User: Here are the two sequences.

Target, a cytidyltransferase-like domain-containing protein from Candidatus Nealsonbacteria: MASIKYLADNRHKMKRLVLAGGIFDVIHIGHINYFKKAKSLGDTLAVHITEGKSFFNAKKRAAAISAIKFVDFVFIAPGDFCDKNILKKLKPDILMLNDGPDKFDCKGTVVFRKYF

Starting nanobody: QVQLQESGGGLVAAGGSLRLSCAASGNTSSIAVMGWYRQAPGKERELVASIFSDGDTRYADSVKGRFTISRDNAKNTVYLAMASLKPEDTAVYYCAALDGFYRGGILYLSEGSEYWGQGTQVTVSS

In silico complex, binder last:
């Protein structure tokens, strides 16, 4: 698990940075596929563990996600996945939206699977 | 929706070349990433190359220097030029596309927004 300051200080080493995010309370295959796809789009995958109603606390959720081989970094931070201050500090190249129950639409609308 | 049609596969001798094409049709204006995956018998599907709408390209280590991905935006077509082919390149090659948009220099993508072609067989004989 890494701090936002550590990630920002080391951003230059990350090349194409993909940012993924969500609550990730109980891990299932859908989460694994999400991280696998996200990692394939860049050189470094960082995962934002967001706040929200959950069975496991944020440290336990972050520890579980840190064990996944596709995930390079995990951080816990207040705010939504698309938090403007986080994006300014990390400057990711790609923001990988989540279509599962933890999904956020950074435009303020819900992304429905049938749009495609 | 988006439909993807691959062509250009076939049988080729080791050391030879092929060029795969993937024509996209339908509502293609929001496609942000296109690419090629391959799947050999008994193996997992793996990314071969991708091209982003800003022109950036990515390649699997196993094909760097031998394969080149390119796009003709006027034709909504993506190409995979394959040179110095090896028997281990034998696989079904699939074209894929992923919807997305740029905002503030960041590419926003959604995992549930991908389209796949039917695949084209590439066979490299020794």
């Amino acid at each position: 698990m890494a701090s936002i300051k550590y990630l920002a200080d080391n951003r230059h080493k990350m090349k194409r940075l993909v940012l993924a995010g969500g609550i990730f309370d109980v891990i299932h295959i859908g989460h694994i596929n999400y991280f696998k796809k996200a990692k394939s789009l860049g050189d470094t995958l960082a995962v934002h563990i967001t706040e929200g109603k959950s069975f496991f606390n944020a440290k336990k959720r972050a520890a579980a996600i840190s064990a996944i081989k596709f995930v390079d970094f995990v951080f816990i931070a207040p705010g939504d996945f698309c938090d403007k201050n986080i994006l300014k500090k990390l400057k990711p190249d790609i923001l990988m939206l989540n279509d599962g129950p933890d999904k956020f639409d950074c435009k303020g609308t819900v992304v429905f699977r049938k749009y495609f | 929706q988006v439909q993807l049609q691959e062509s250009g596969g076939g049988l080729v001798a080791a050391g030879g070349s092929l060029r795969l094409s993937c024509a996209a049709s339908g509502n293609t204006s929001s496609i942000a990433v296109m690419g090629w995956y391959r799947q050999a018998p008994g193996k997992e599907r793996e990314l071969v190359a991708s091209i982003f709408s800003d022109g950036d390209t990515r390649y699997a280590d196993s094909v760097k220097g031998r394969f080149t991905i390119s796009r003709d935006n006027a034709k909504n077509t993506v190409y995979l030029a394959m040179a110095s082919l090896k028997p281990e390149d034998t696989a079904v090659y699939y074209c894929a596309a992923l919807d997305g948009f740029y905002r503030g220099g960041i590419l926003y993508l959604s995992e549930g927004s991908e389209y796949w072609g039917q695949g084209t067989q590439v066979t490299v004989s020794s």

Where do they meet?

Expert: The binder's CDR3 pairs backbone to backbone with target residues D93, L95 and L97, along a strand. CDR2 lies against target R16, L41 and D43, and the framework reaches target K36 and K37 on a helix. Every structure and binding outcome here comes from prediction, not laboratory measurement.

Numbering runs sequentially along each chain, not by an antibody scheme. Mutations are always in the binder, and each trial modifies the incumbent, the best design so far.

User: Is the variant with D99R and L109W predicted to be a stronger binder?

Expert: No, much weaker. Both mutations are in CDR3, and binder position 99 has no steady contact before or after. W109 keeps leucine's backbone bonds to target L95 and L97, but trades target I94 for K37 and M96, and the pose shifts. The indole may be too bulky, though either mutation could be responsible.

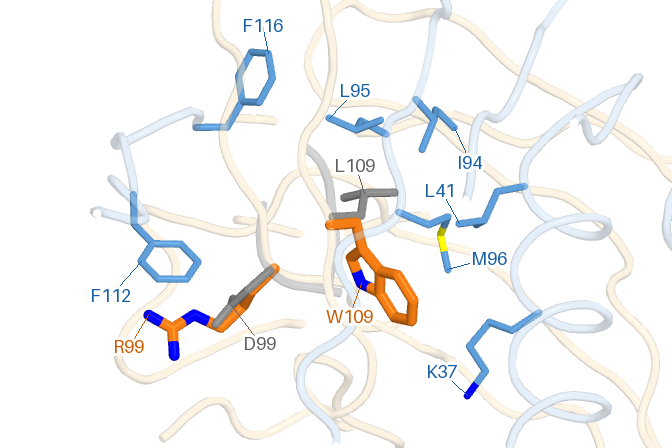
L109W and D99R with target K37, L41, I94 and M96; old side chains are gray, new ones orange and target residues blue. Only one of the repeated predictions is pictured each time, with dashes for its possible hydrogen bonds; the text follows the consensus of the predictions, so the two can differ.

User: Tell me whether G105Y with S113M leaves predicted binding better or worse.

Expert: Far worse. In CDR3, G105 only grazes target D93, and S113 has no steady partner. The variant cannot be placed reliably, so contacts offer no explanation. The loop may need glycine's flexibility, but that is untested alone.

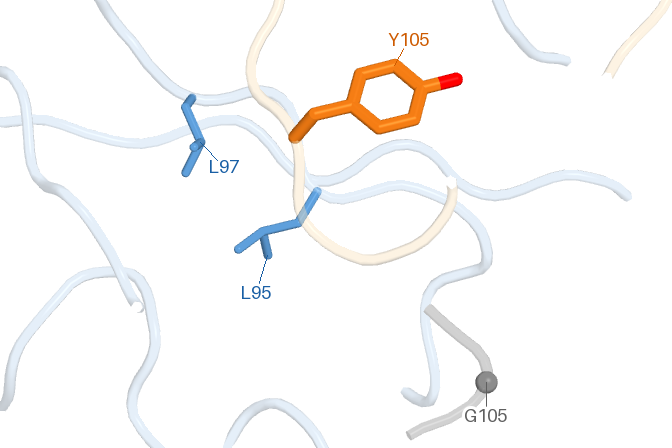
G105Y overlaid on the incumbent's pose, with target L95 and L97.

User: Does R58M leave the predicted affinity intact?

Expert: No, it drops. In CDR2, R58 forms a salt bridge with target D43 and rests against target R16 and G42. Methionine keeps that packing and adds target L41, but cannot form the bridge. The bridge apparently outweighs any repulsion between the two arginines.

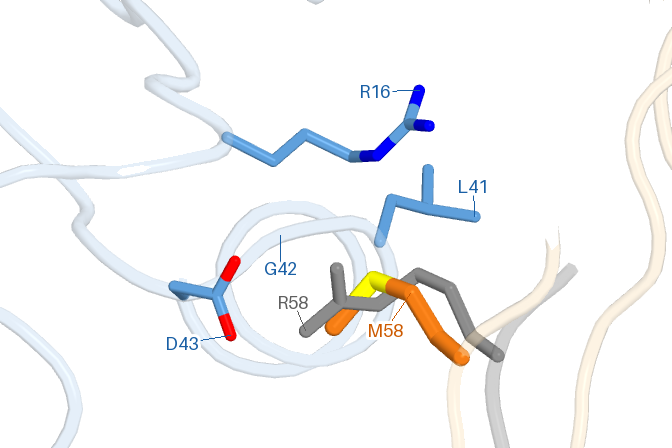
R58M with target R16, L41, G42 and D43.

User: What is your best estimate of whether E111P strengthens, weakens or preserves binding?

Expert: Preserves it, by this estimate. In CDR3, E111 lies against target Y34 and M96, while proline touches target M96 and L97. The glutamate's charge seems to contribute little on this largely hydrophobic patch. The incumbent stays.

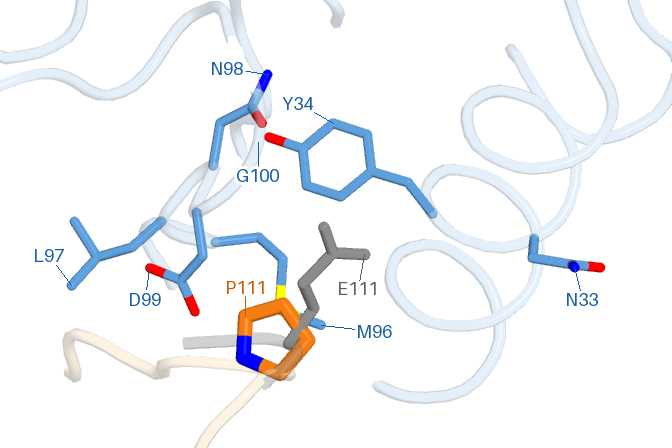
E111P with target Y34, M96 and L97.

User: Is Y108K with L109I an improvement or a regression in predicted binding?

Expert: A large regression, with no trustworthy pose. In the incumbent's paired CDR3 strand, Y108 covers target L95, and L109 sits against target L41 and I94. Putting a charge on the first surface or a beta-branched side chain on the second could each be costly.

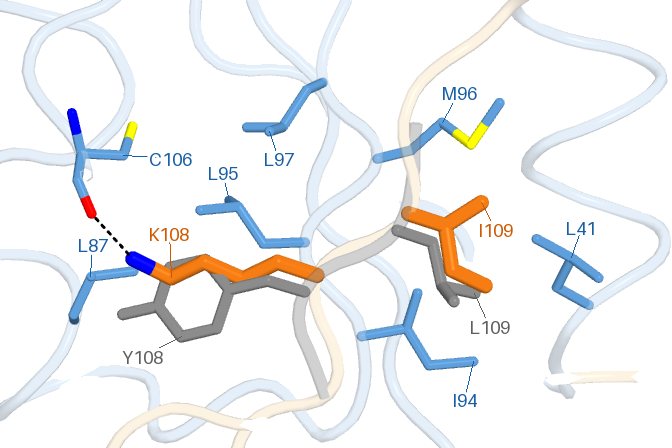
Y108K and L109I with target L41, I94 and L95.

User: Is the variant with I106V and L109F expected to bind more strongly?

Expert: No, far more weakly, and its placement is uncertain. The binder's I106 normally nestles among target L87, P92 and I94. Valine might underfill that spot, or phenylalanine might crowd leucine's place. Staying hydrophobic at both positions is evidently not enough.

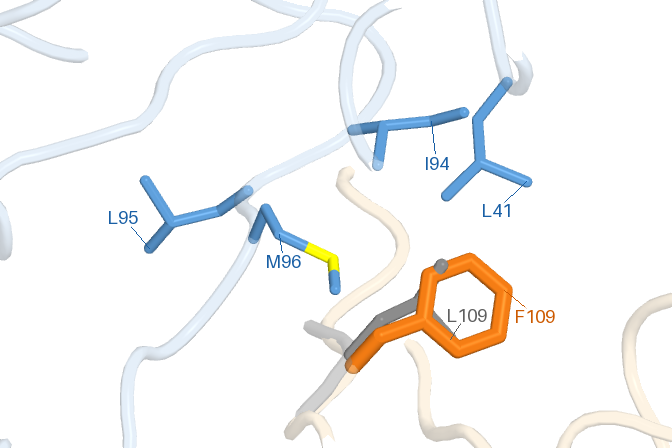
L109F with target L41, I94, L95 and M96.

User: Does S110V leave predicted binding better or worse?

Expert: Neither; it looks about equal. This CDR3 serine hydrogen-bonds to target D99. Valine instead packs against target L97, D99 and V111, while binder L109 loses target L41. Gains and losses may cancel, and serine stays.

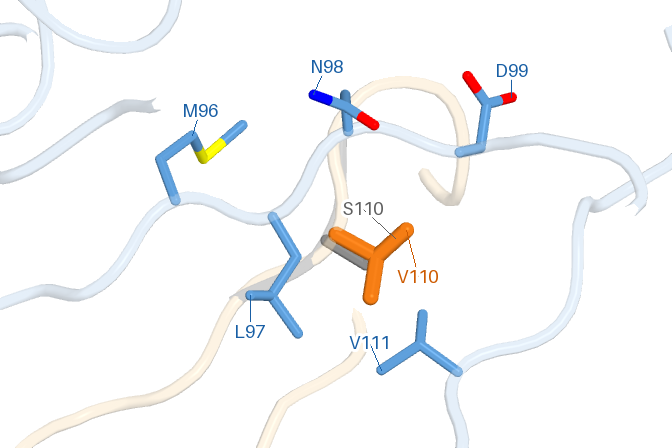
S110V with target L97, D99 and V111.

User: Does D56S with Y102V leave the computed affinity intact?

Expert: It actually increases, making this the new incumbent. In CDR2, S56 replaces aspartate's salt bridge to target R16 with a hydrogen bond. In CDR3, Y102 has no steady contact, but V102 forms a backbone bond with target V111. The pose shifts, bringing binder M34 against target F116 and binder S53 against target Y115. Valine's liking for extended backbones may help, but neither mutation is isolated.

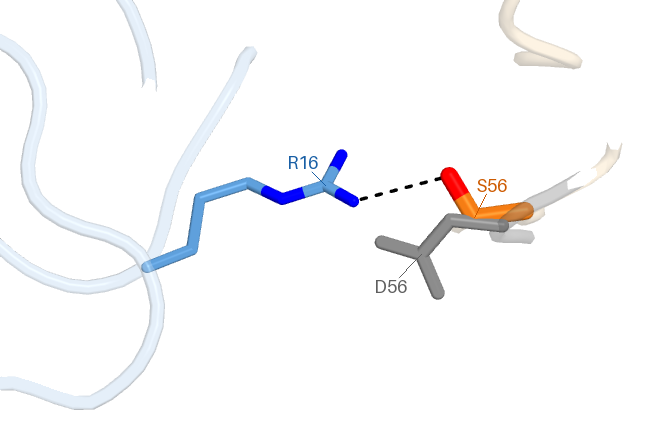
D56S with target R16.

User: Would you estimate that L98I with E114R strengthens, weakens or preserves binding?

Expert: Weakens it, by this estimate. Both are in CDR3, where either residue at 98 merely brushes target L41. E114R removes a salt bridge to target K37 and brings a like charge near it. Binder E111 takes over the bridge, but binder Y37 loses its hydrogen bond to that lysine. Charge reversal is the likelier culprit, though unproven.

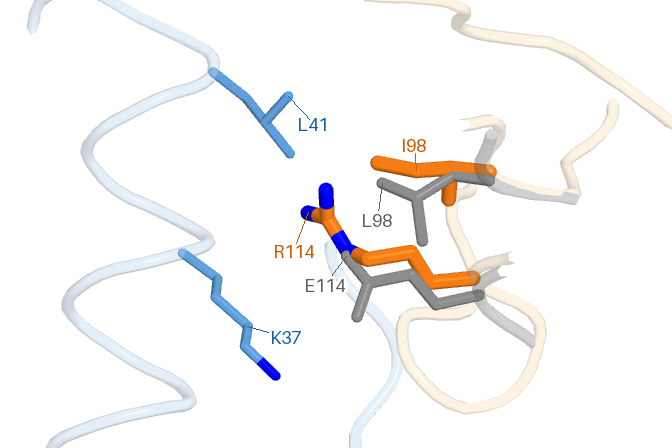
E114R and L98I with target K37 and L41.

User: In predicted binding, is E111F an improvement or a regression?

Expert: An improvement, and it is carried forward. Glutamate touches target Y34 and M96; phenylalanine keeps both and adds target N33, K37 and Y115. The pose shifts, and F111 gains a backbone bond to target L97. A broad ring probably suits this patch of aromatic and aliphatic surfaces better than glutamate or the small proline.

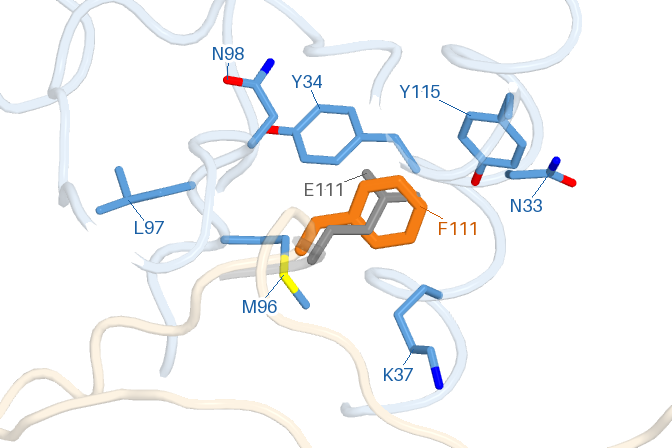
E111F with target N33, Y34, K37, M96, L97 and Y115.

User: Is the variant with F101H and G112L predicted to be stronger?

Expert: No, it binds about as well in the model, so the incumbent stays. In CDR3, histidine loses F101's contact with target F104. Leucine exchanges G112's backbone bond to target D99 for packing against target D99 and G100. These contacts may be minor, or the changes may offset each other.

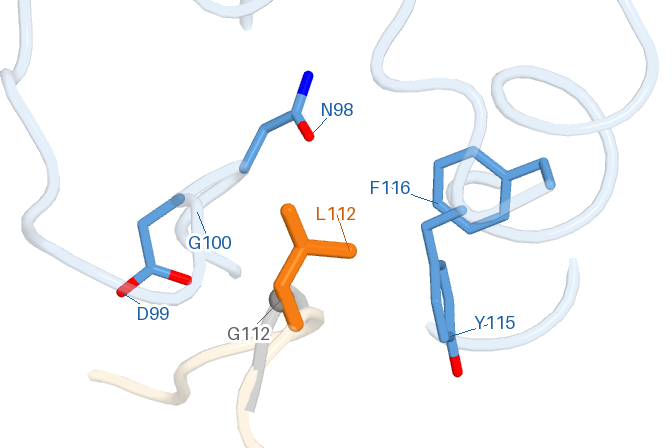
G112L with target N98, D99 and G100.

User: Tell me whether F111D leaves modelled binding better or worse.

Expert: Worse. Aspartate keeps the backbone bond to target L97 and gains a salt bridge with target K37, but loses target N33 and Y115. The pose shifts, and binder Y37 loses its hydrogen bond to target K37. The ring's coverage appears more valuable than another ion pair.

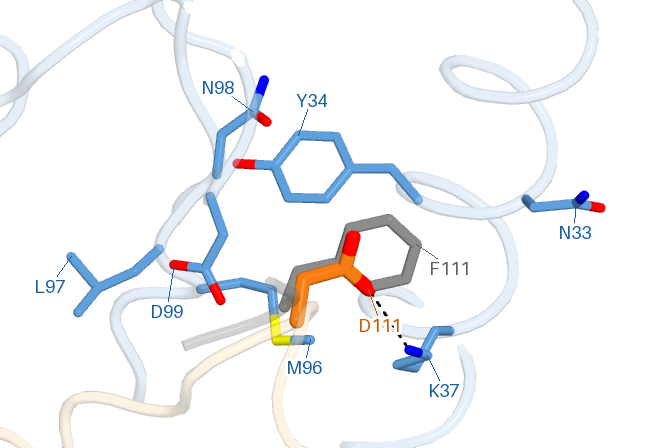
F111D with target N33, Y34, K37, M96 and L97.

User: Does predicted affinity stay intact with S56T and L109R?

Expert: No, it falls sharply, and no dependable pose emerges. In the incumbent, S56 hydrogen-bonds to target R16, and L109 lies against target I94 and M96. Threonine keeps a hydroxyl, so arginine's charge in a hydrophobic spot is the more plausible cause, though the pair cannot prove it.

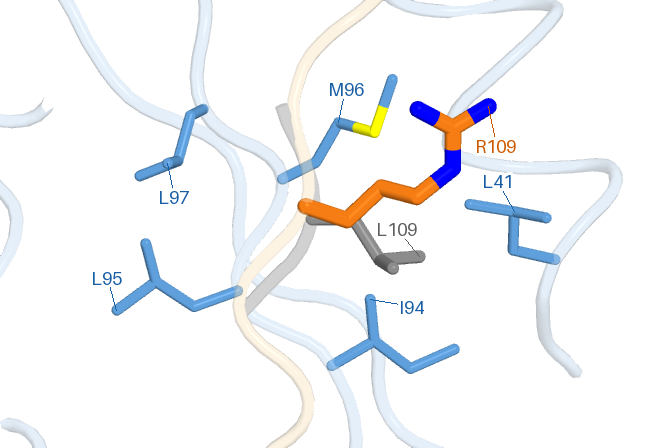
L109R with target L41, I94, L95 and M96.

User: What is your best estimate for L109T alone: stronger, weaker or preserved binding?

Expert: Weaker, by this estimate. Threonine keeps the backbone bonds to target L95 and L97 and still touches target M96, but no longer reaches target I94. This suggests that leucine's side chain matters beyond the strand pairing. Since the variants carrying W, I, F or R here also fare poorly, a close hydrophobic fit seems likely.

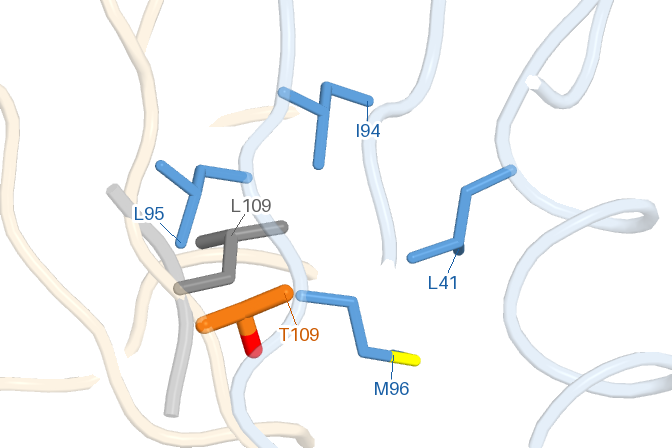
L109T with target I94, L95 and M96.

User: Is G100A a predicted improvement or regression?

Expert: A large regression. This CDR3 glycine just skims target F104, and alanine has no steady contact. Binder F101 loses target F104, while binder L47 and R58 lose some packing, despite a new salt bridge from binder D54 to target R16. These changes hardly explain so large a drop; the loop may need a backbone shape that favors glycine.

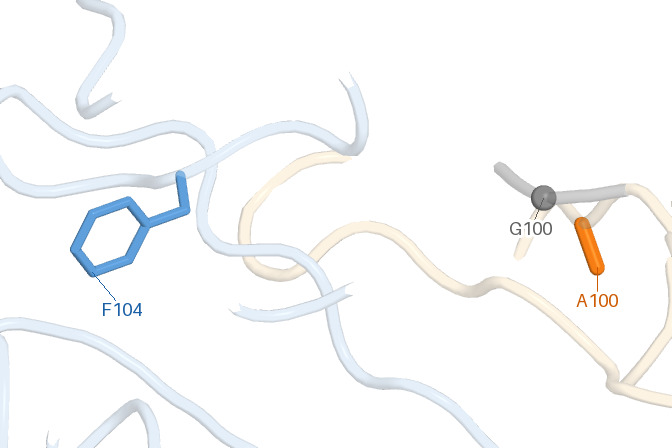
G100A with target F104.

User: Is the variant with V33W and Y108F expected to be a stronger binder?

Expert: Yes, stronger, and it becomes the incumbent. In CDR1, V33 scarcely reaches target L41, whereas tryptophan lies against target L41 and K37. F108, without tyrosine's hydroxyl, keeps target L95 and adds target C106. The pose shifts, bringing binder M34, N73 and V78 against target F116. Both mutations plausibly improve hydrophobic packing, so neither gets sole credit.

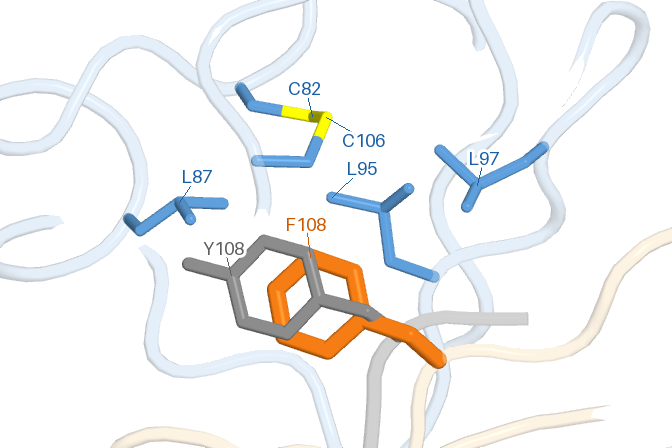
Y108F with target C82, L87, L95 and C106.

User: Does F52Y with R103K leave predicted binding better or worse?

Expert: Neither; it looks about equal, so neither mutation is kept. In CDR2, Y52 still touches target R16 and I94, but swaps packing on target L41 for a hydrogen bond to its backbone. In CDR3, R103 hydrogen-bonds to the backbone of target C106 and K107, while lysine rests against target G108 and T109 instead. These conservative changes seem tolerated together.

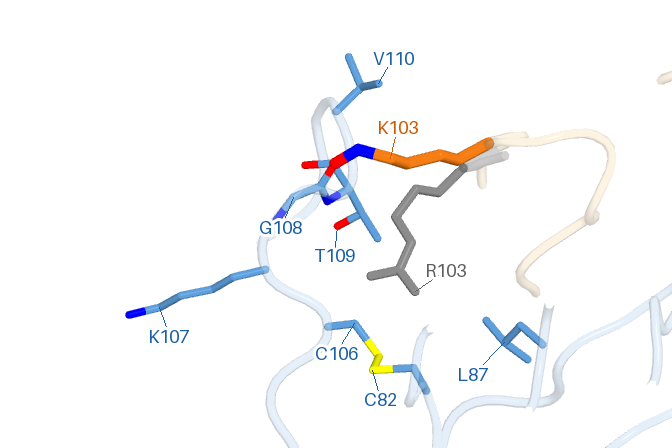
R103K with target C106, K107, G108 and T109.

User: Which design comes out best overall?

Expert: The one carrying V33W, D56S, Y102V, Y108F and E111F. It has a confidently modelled interface and is predicted to bind far better than the starting nanobody.

Its sequence: QVQLQESGGGLVAAGGSLRLSCAASGNTSSIAWMGWYRQAPGKERELVASIFSDGSTRYADSVKGRFTISRDNAKNTVYLAMASLKPEDTAVYYCAALDGFVRGGILFLSFGSEYWGQGTQVTVSS

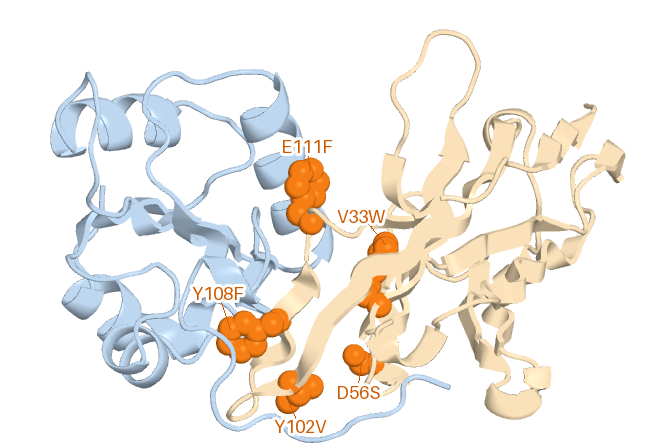
The whole final complex, with the target pale blue, the binder pale orange and side chains that differ from the start as orange spheres.

User: What does this target want from a binder?

Expert: The predictions favor a CDR3 that pairs with the target's backbone at D93, L95 and L97, with well-fitted hydrophobic side chains alongside. On the binder, that means leucine at 109 against target I94 and phenylalanine at 111 over target Y34, K37 and M96. Isoleucine at 106 and an aromatic at 108 also fit this picture, although they are only varied in pairs.

Around that core, the predictions favor binder R58 bridging to target D43 and, less certainly, binder E114 bridging to target K37. Binder W33 over target L41, S56 beside target R16 and V102 pairing with target V111 all come from favorable double mutations, so their individual worth is unknown. Binder position 110 accepts serine or valine.

The predictions argue against replacing binder L109, giving up the ring at 111 for an acid, or removing the positive charge at 58. They also favor keeping glycine at binder position 100, and possibly 105, even though both hardly touch the target.